The chemical problem at this site on a TlpA family protein disulfide reductase from Fusobacterium was how to cover a surface of mixed character. Aromatic and aliphatic side chains from strands, loops and helices lay beside polar amides and an arginine, so a binder had to bury greasy surface while accommodating groups that prefer water or a hydrogen-bonding partner.

The target sequence was: MKKLIGILLLSLSFFTFAATQKAPDFKALDQYSVEQSIEKYRGKFIILSFWATWCPACQSELGGFNNLYKKYGENEKEIVFLGVTAEDKDIVEKFLKDNGYSFPSVVSEEAMRKYFIRAFPTTFIIDKNGNVANYIMGAVPEKTLDQYIQSDLLRKTF

The starting design, a helical minibinder of 86 residues, was: QMEEIERLVFEIEKASPEEREQLLQELEKAVRQALNGNPSEEVEEILRELREQISKMKREAAENGESPEAQRAAWLIFFRLMIALQ

A model of the two together, with the target as the first chain:
Amino acid sequence: MKKLIGILLLSLSFFTFAATQKAPDFKALDQYSVEQSIEKYRGKFIILSFWATWCPACQSELGGFNNLYKKYGENEKEIVFLGVTAEDKDIVEKFLKDNGYSFPSVVSEEAMRKYFIRAFPTTFIIDKNGNVANYIMGAVPEKTLDQYIQSDLLRKTF
Amino acid sequence: QMEEIERLVFEIEKASPEEREQLLQELEKAVRQALNGNPSEEVEEILRELREQISKMKREAAENGESPEAQRAAWLIFFRLMIALQ
């Protein structure tokens, strides 16, 4: 029974097309006045975090998000970290500065709509082809997010 | 109409395997109503994929427990549906 079920699951895997979905694009300036978009980072993985300054769960995770941003080369290598809020730019900039967070973040209600954001935080992993590879709803510990990044990166490298 | 579709997606995500089939029927009806009974081939294919995924998840729950991978696969199909309806 278990051996047959295991074989069936593998068979279903090679009968199923993996559906892909292009991540919706958007353009907005980050807190450094640099234009950010999904298209800008084609060829790289994007870790896209939808957050808000008033969100306690976001506050608990953003330190880890910033640590991984630094660990993976501050968007100059294979992994890009980008935040999105829908708050006043000045509020967001002050929050990031006060906490010592340096990852780029944009204000975009357009992105909120296009990604159907219903709760904060919500994190998307977008692959090198610009497709949504994974998503996480709710706060995620730094180690767990790093594990998702490593898992998705390994699948896409080969 | 989009609010109802979004609500049903949320309910299906939280539902037990047994409850999902009825909720899926309600979702399919809401989608067709939003499109005045004339969904595109793309939307029909997405709905077929969703039905297959929900059936797979029910079988998995009965045999081995529902996996996080299966839940993420279903969410990606919902995400594709929402984009196609915009």
């Amino acid at each position: 029974m278990k051996k047959l079920i295991g074989i069936l699951l593998l068979s279903l895997s090679f009968f199923t097309f993996a559906a892909t979905q292009k991540a919706p694009d958007f353009k907005a300036l980050d807190q450094y006045s640099v234009e950010q978009s999904i298209e800008k980072y084609r060829g790289k993985f994007i870790i896209l975090s939808f957050w808000a300054t008033w969100c306690p769960a976001c506050q608990s995770e953003l330190g880890g998000f910033n640590n991984l941003y630094k660990k993976y080369g501050e968007n100059e290598k294979e992994i890009v970290f980008l935040g999105v809020t829908a708050e006043d730019k000045d509020i967001v900039e002050k929050f990031l500065k006060d906490n010592g967070y340096s990852f780029p973040s944009v204000v975009s209600e357009e992105a909120m709509r296009k990604y159907f954001i219903r709760a904060f935080p919500t994190t998307f992993i977008i692959d090198k082809n610009g497709n949504v590879a994974n998503y996480i709803m709710g706060a995620v510990p730094e180690k767990t997010l790093d594990q998702y990044i490593q898992s998705d990166l390994l699948r896409k490298t080969f | 109409q989009m609010e109802e579709i979004e609500r049903l997606v949320f309910e299906i995500e939280k539902a037990s395997p047994e409850e999902r089939e009825q909720l899926l029927q309600e979702l399919e009806k809401a989608v067709r109503q939003a499109l005045n009974g004339n969904p595109s081939e793309e939307v029909e294919e997405i709905l077929r994929e969703l039905r297959e995924q929900i059936s797979k998840m029910k079988r998995e729950a009965a045999e081995n427990g529902e996996s996080p991978e299966a839940q993420r696969a279903a969410w990606l199909i919902f995400f594709r549906l929402m984009i196609a309806l915009q």

All structures and binding effects described here came from computation, not from measurement.

The binder faced the target mainly with helix 4. Its W75 lay against the target's F124 and Y135, L76 against V132, and F79 among Q21, P24, Y115, F116, F124 and V132. Further along, R80 met A19 and Q21, M82 met F116, and I83 covered Q21, P24 and F116. R72 hydrogen-bonded to the target's N134, while F10 and E13 on helix 1 engaged its R118. Each variant was built on the current lead, initially this design, and compared with it. Mutations always refer to the binder.

The first variant, E13->D/F79->K, was a far poorer predicted binder. E13 had formed a salt bridge with the target's R118, and F79 had occupied a largely nonpolar pocket. The variant could not be placed reliably on the target. Burying a lysine charge was the likelier problem, although shortening the acid may also have contributed.

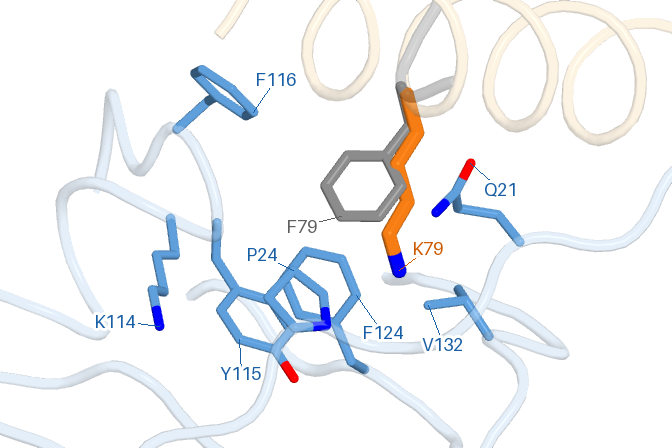
F79->K, with the variant laid onto the earlier pose near target residues Q21, P24, Y115, F116 and F124; in the close-ups the old side chain is gray, the new one orange and the target's residues blue. Dashes in these pictures mark polar contacts in a single prediction; the text follows the consensus of the predictions, so the two can differ.

E63->Y/I83->Y also came out far behind in the prediction, with no dependable binding mode. E63, on helix 3, had made no lasting contact, whereas I83 had rested on the target's Q21, P24 and F116. A rigid phenol may have been too bulky there, but the two mutations were not tested separately.

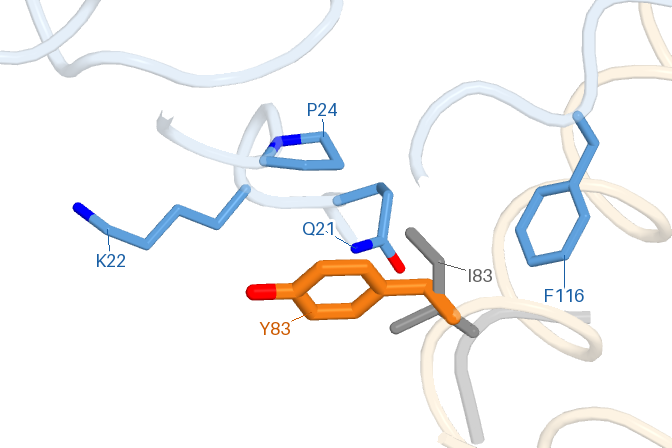
I83->Y beside the target's Q21, K22, P24 and F116.

F10->D/W75->V underperformed in silico. It removed both the ring lying on the target's R118 and the indole covering F124 and Y135, and the binder's position became uncertain. Aspartate could in principle pair with arginine, but any such benefit apparently failed to offset the lost packing.

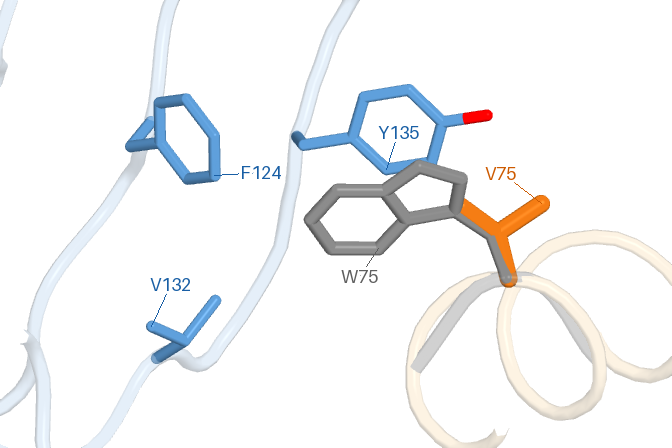
W75->V, superimposed on the earlier pose, with the target's F124, V132 and Y135.

With R59->M/R80->Q, the design was expected to be a weaker binder, and again no convincing complex emerged. R59 on helix 3 had no regular partner on the target, while R80 had lain along A19 and Q21. Glutamine may have offered too little reach, or the methionine may have disturbed the binder itself.

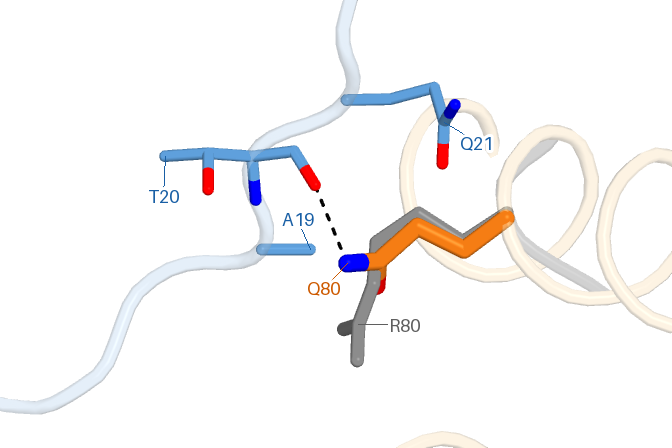
R80->Q near the target's A19, T20 and Q21.

F79->H, on its own, was predicted to be very harmful, leaving the docking unresolved. Histidine keeps a flat ring, but a smaller, more polar one whose nitrogens need hydrogen-bonding partners. The pocket around the target's P24, Y115, F116 and F124 seemed to require more than aromaticity alone.

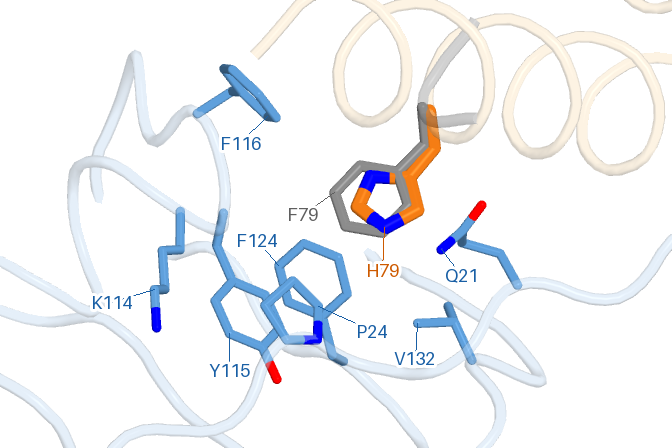
F79->H, laid onto the earlier pose among the target's Q21, P24, Y115, F116, F124 and V132.

E6->D/W75->M was a better predicted binder and became the current lead. E6 had only grazed the target's F116 and R118, but D6 settled against R118 in a salt bridge. M75 kept the tryptophan's contact with Y135 and exchanged F124 for M137, plausibly because a flexible thioether can follow an uneven surface. Elsewhere, I83 slipped off P24. Either mutation, or both, could have supplied the gain.

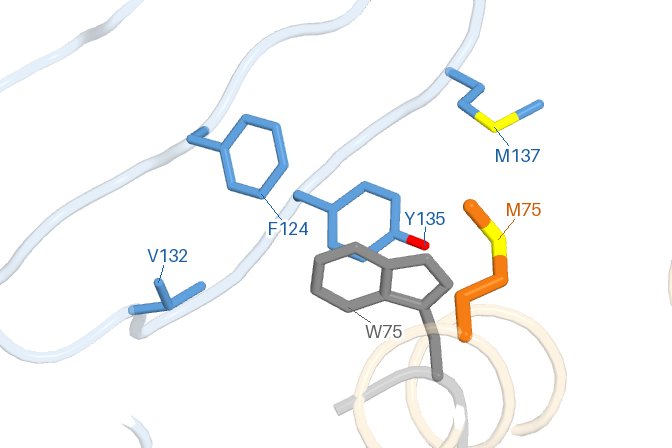
W75->M with the target's F124, V132, Y135 and M137.

M75->V came out behind in the prediction. Valine still touched the target's Y135 but no longer reached M137. New contacts from F10 to M137 and R72 to N134, and a hydrogen bond from E13 to Y135, did not compensate. Valine's shortness and modest helix propensity probably both counted against it, consistent with the earlier variant containing V75.

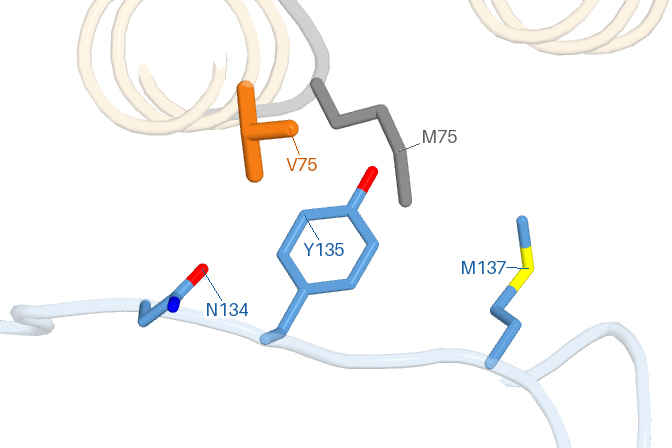
M75->V beside the target's N134, Y135 and M137.

I83->G was expected to be a much weaker binder. The isoleucine had been covering the target's Q21 and F116, and without it no trustworthy pose was found. Glycine presumably left that surface exposed and loosened the end of helix 4.

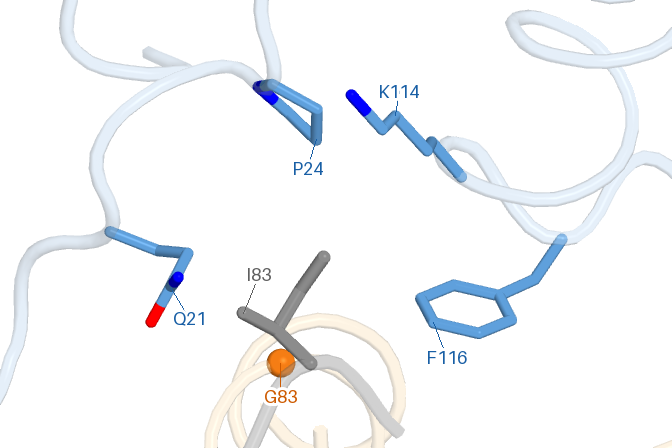
I83->G near the target's Q21, P24, K114 and F116.

V9->A was predicted to be harmless, though no improvement, and was not kept. Valine had merely brushed the target's R118; alanine made no persistent contact, and neighbouring F10 picked up M137. The valine appeared to contribute little at this edge of the interface.

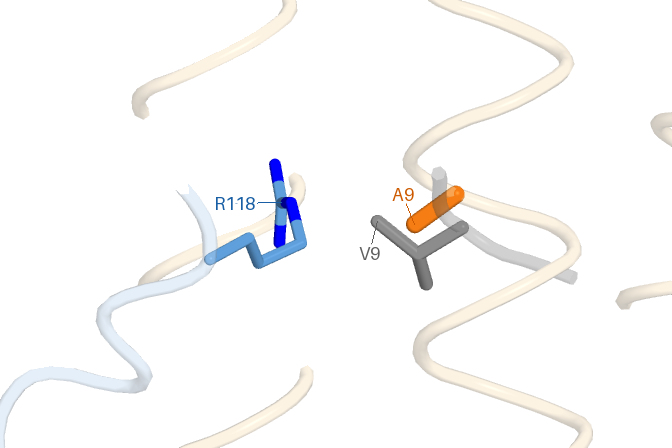
V9->A next to the target's R118.

R72->N outperformed the current lead in silico and replaced it, joining D6 and M75. By this stage the arginine was only skimming the target's N134, Y135, I136 and Y148. Asparagine packed against Y135 and I136 and hydrogen-bonded to the backbone of M137. L76 also gained Y135, while R80 left A19. A short amide fixed to the main chain likely suited this spot better than a long, mobile cation.

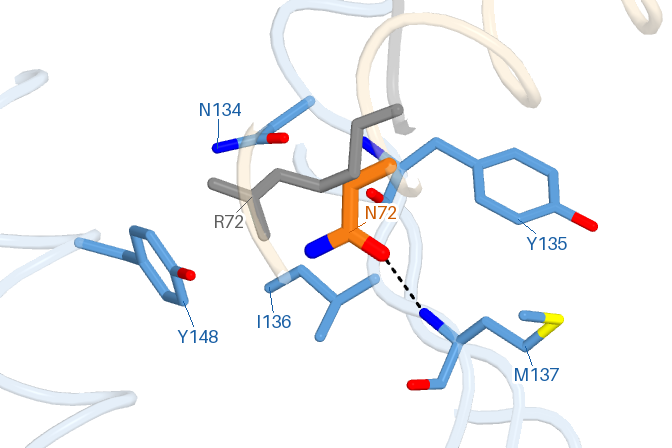
R72->N with the target's N134, Y135, I136, M137 and Y148.

F79->G fell far behind in the prediction, and its placement was uncertain. In the current lead, the ring contacted the target's Q21, P24, Y115, F116, F124 and now Y135. Removing it would have emptied the middle of the interface while putting a poor helix former into helix 4.

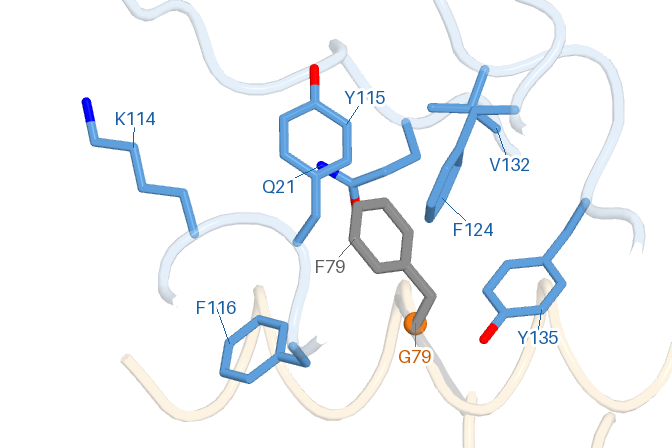
F79->G, overlaid on the earlier pose, with the target's Q21, Y115, F116, F124 and Y135.

V9->W/F79->I was a much poorer predicted binder, with no well-defined complex. Isoleucine is hydrophobic, but its branched shape probably could not replace a flat ring among the target's aromatics. The large indole at position 9, where valine had hardly met R118, may have added trouble of its own.

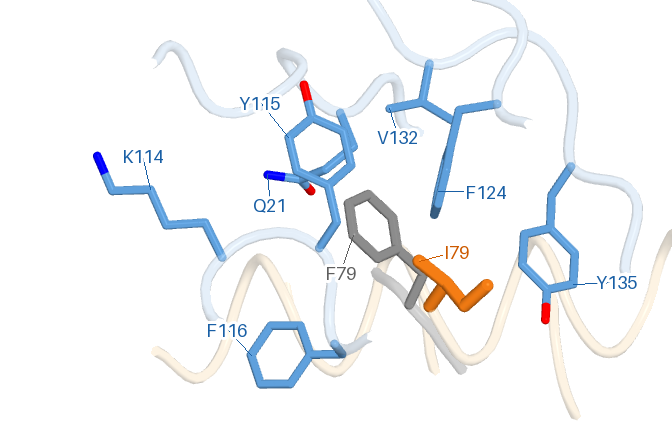
F79->I among the target's Q21, Y115, F116, F124 and Y135.

L76->M was predicted to be harmful. Methionine retained leucine's contacts with the target's V132 and Y135 and added N134. M75 gained a backbone hydrogen bond to Y135, F79 reached V132 and R80 recovered A19. However, N72 lost its packing against Y135 and I136, and E13 came away from M137. The longer side chain may have shifted the helix, trading useful contacts for less useful ones.

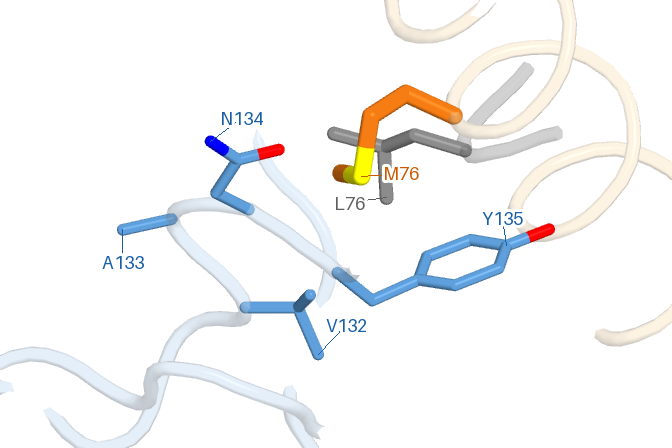
L76->M beside the target's V132, A133, N134 and Y135.

F79->A underperformed badly in silico and gave no credible docking. Alanine favors helices, so this result suggested that backbone flexibility alone had not explained the glycine result. The simpler reading was that the pocket lined by the target's Y115, F116 and F124 needed a large, flat, nonpolar occupant.

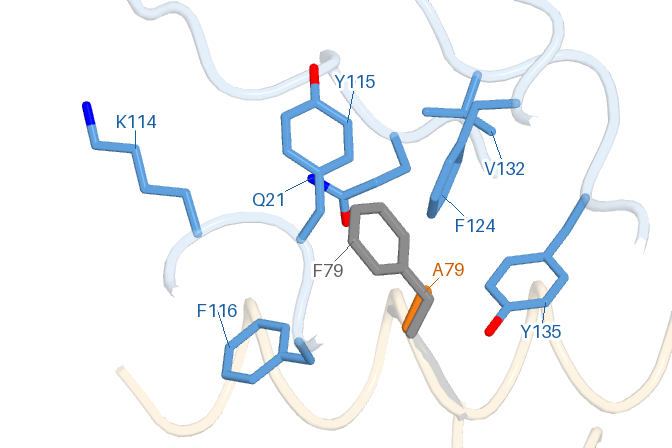
F79->A, placed on the earlier pose, with the target's Q21, Y115, F116, F124 and Y135.

For E69->W/M82->F, the expectation was much weaker binding. W69 lay against the target's Y148 but gave up the glutamate's hydrogen bond to it, and F82 touched F116 as methionine had. Although F79 gained V132, N72 lost both its Y135 packing and its bond to the M137 backbone, and E13 left M137. Added bulk at both ends of the helix may have unseated it, though neither mutation could be singled out.

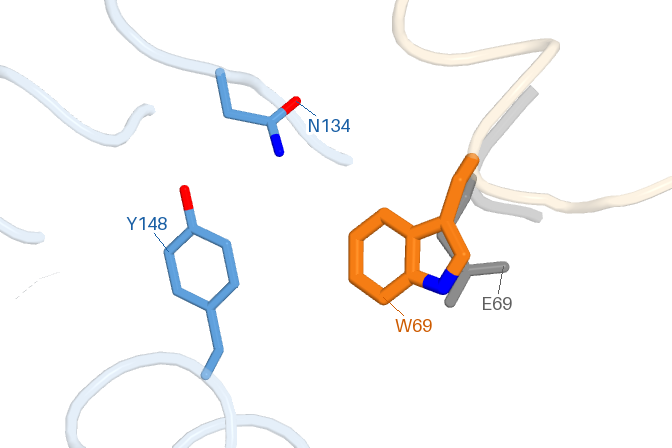
E69->W near the target's N134 and Y148.

F10->W made essentially no difference to the prediction, and phenylalanine was retained. Tryptophan preserved the packing against the target's R118 and extended to A119. Either ring could apparently lie along the arginine, and the extra contact brought no evident benefit.

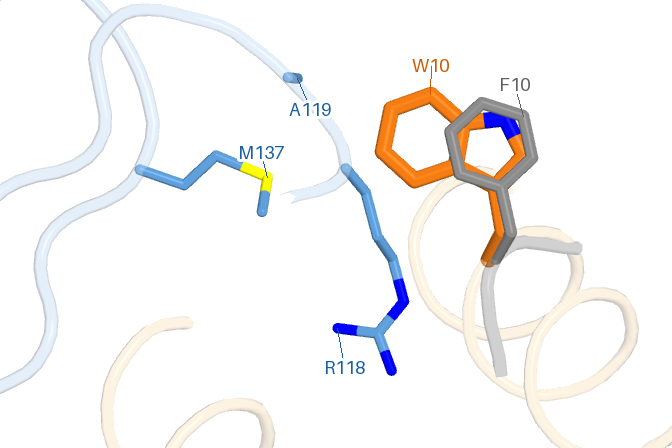
F10->W with the target's R118, A119 and M137.

M82->G was a far poorer predicted binder. Methionine had packed against the target's F116, which glycine scarcely reached. F10 also lost R118, and N72 lost its packing against Y135 and I136, while F79 gained V132 and Q86 hydrogen-bonded to the backbone of R113. Such distant changes suggested that losing this support, or softening the helix, had altered the seating of the whole binder.

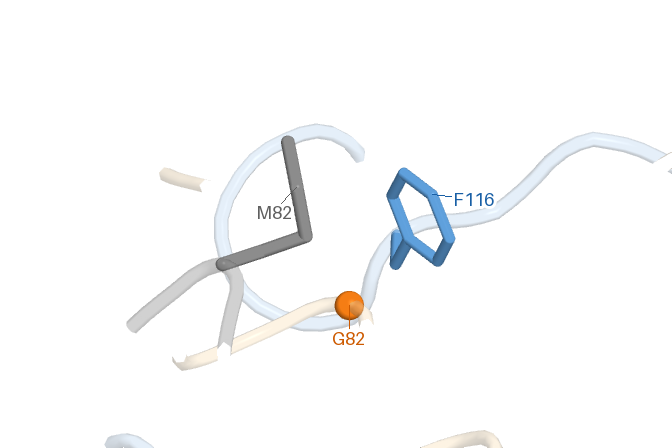
M82->G beside the target's F116.

I83->M came out ahead in the prediction and became the current lead. Methionine kept the contacts with the target's Q21 and F116 and recovered P24, while E69 gained packing against Y148. A long, unbranched side chain seemed able to follow this surface, which glycine could not cover and a rigid tyrosine may have crowded.

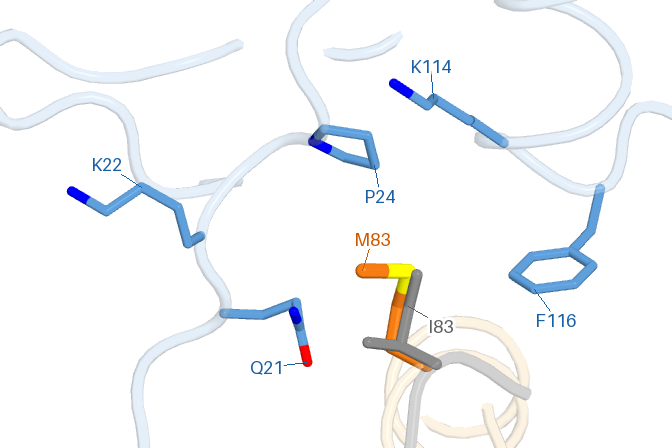
I83->M with the target's Q21, K22, P24, K114 and F116.

That variant was the best design overall, carrying E6->D/R72->N/W75->M/I83->M. It was predicted to be a much stronger binder than the starting design, with a confidently modelled interface.

Its sequence was: QMEEIDRLVFEIEKASPEEREQLLQELEKAVRQALNGNPSEEVEEILRELREQISKMKREAAENGESPEAQNAAMLIFFRLMMALQ

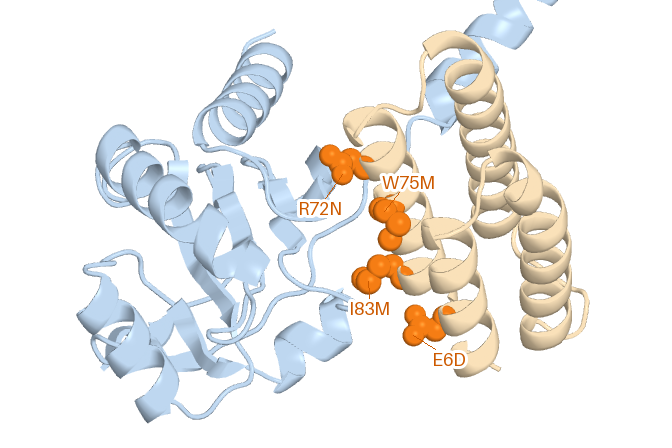
The final complex, with the target in pale blue, the binder in pale orange and the side chains that differ from the start as orange spheres.

Taken together, the predictions favored an interface carried by helix 4 and centred on phenylalanine at binder position 79, among the target's P24, Y115, F116, F124 and Y135. Every variant that replaced it fell far behind in predicted binding, whether the substitute was small, polar, charged or branched. Around that ring, they favored methionine at 82 against F116, at 83 over Q21, P24 and F116, and at 75 across Y135 and M137. Position 76 did better with leucine than methionine, so flexibility was not an advantage everywhere.

At the polar margins, the predictions favored asparagine at 72, bonded to the target's M137 backbone. The best design also held glutamate at 69 against Y148, arginine at 80 against Q21 and aspartate at 6 paired with R118, although none of these was tested alone. Position 9 tolerated alanine, and position 10 either phenylalanine or tryptophan. The choices to avoid, as modelled, were glycine at 82 or 83, valine at 75 and, less certainly, bulky aromatics at 69, 82 or 83, along with changes that gained contacts elsewhere while pulling N72 off the target.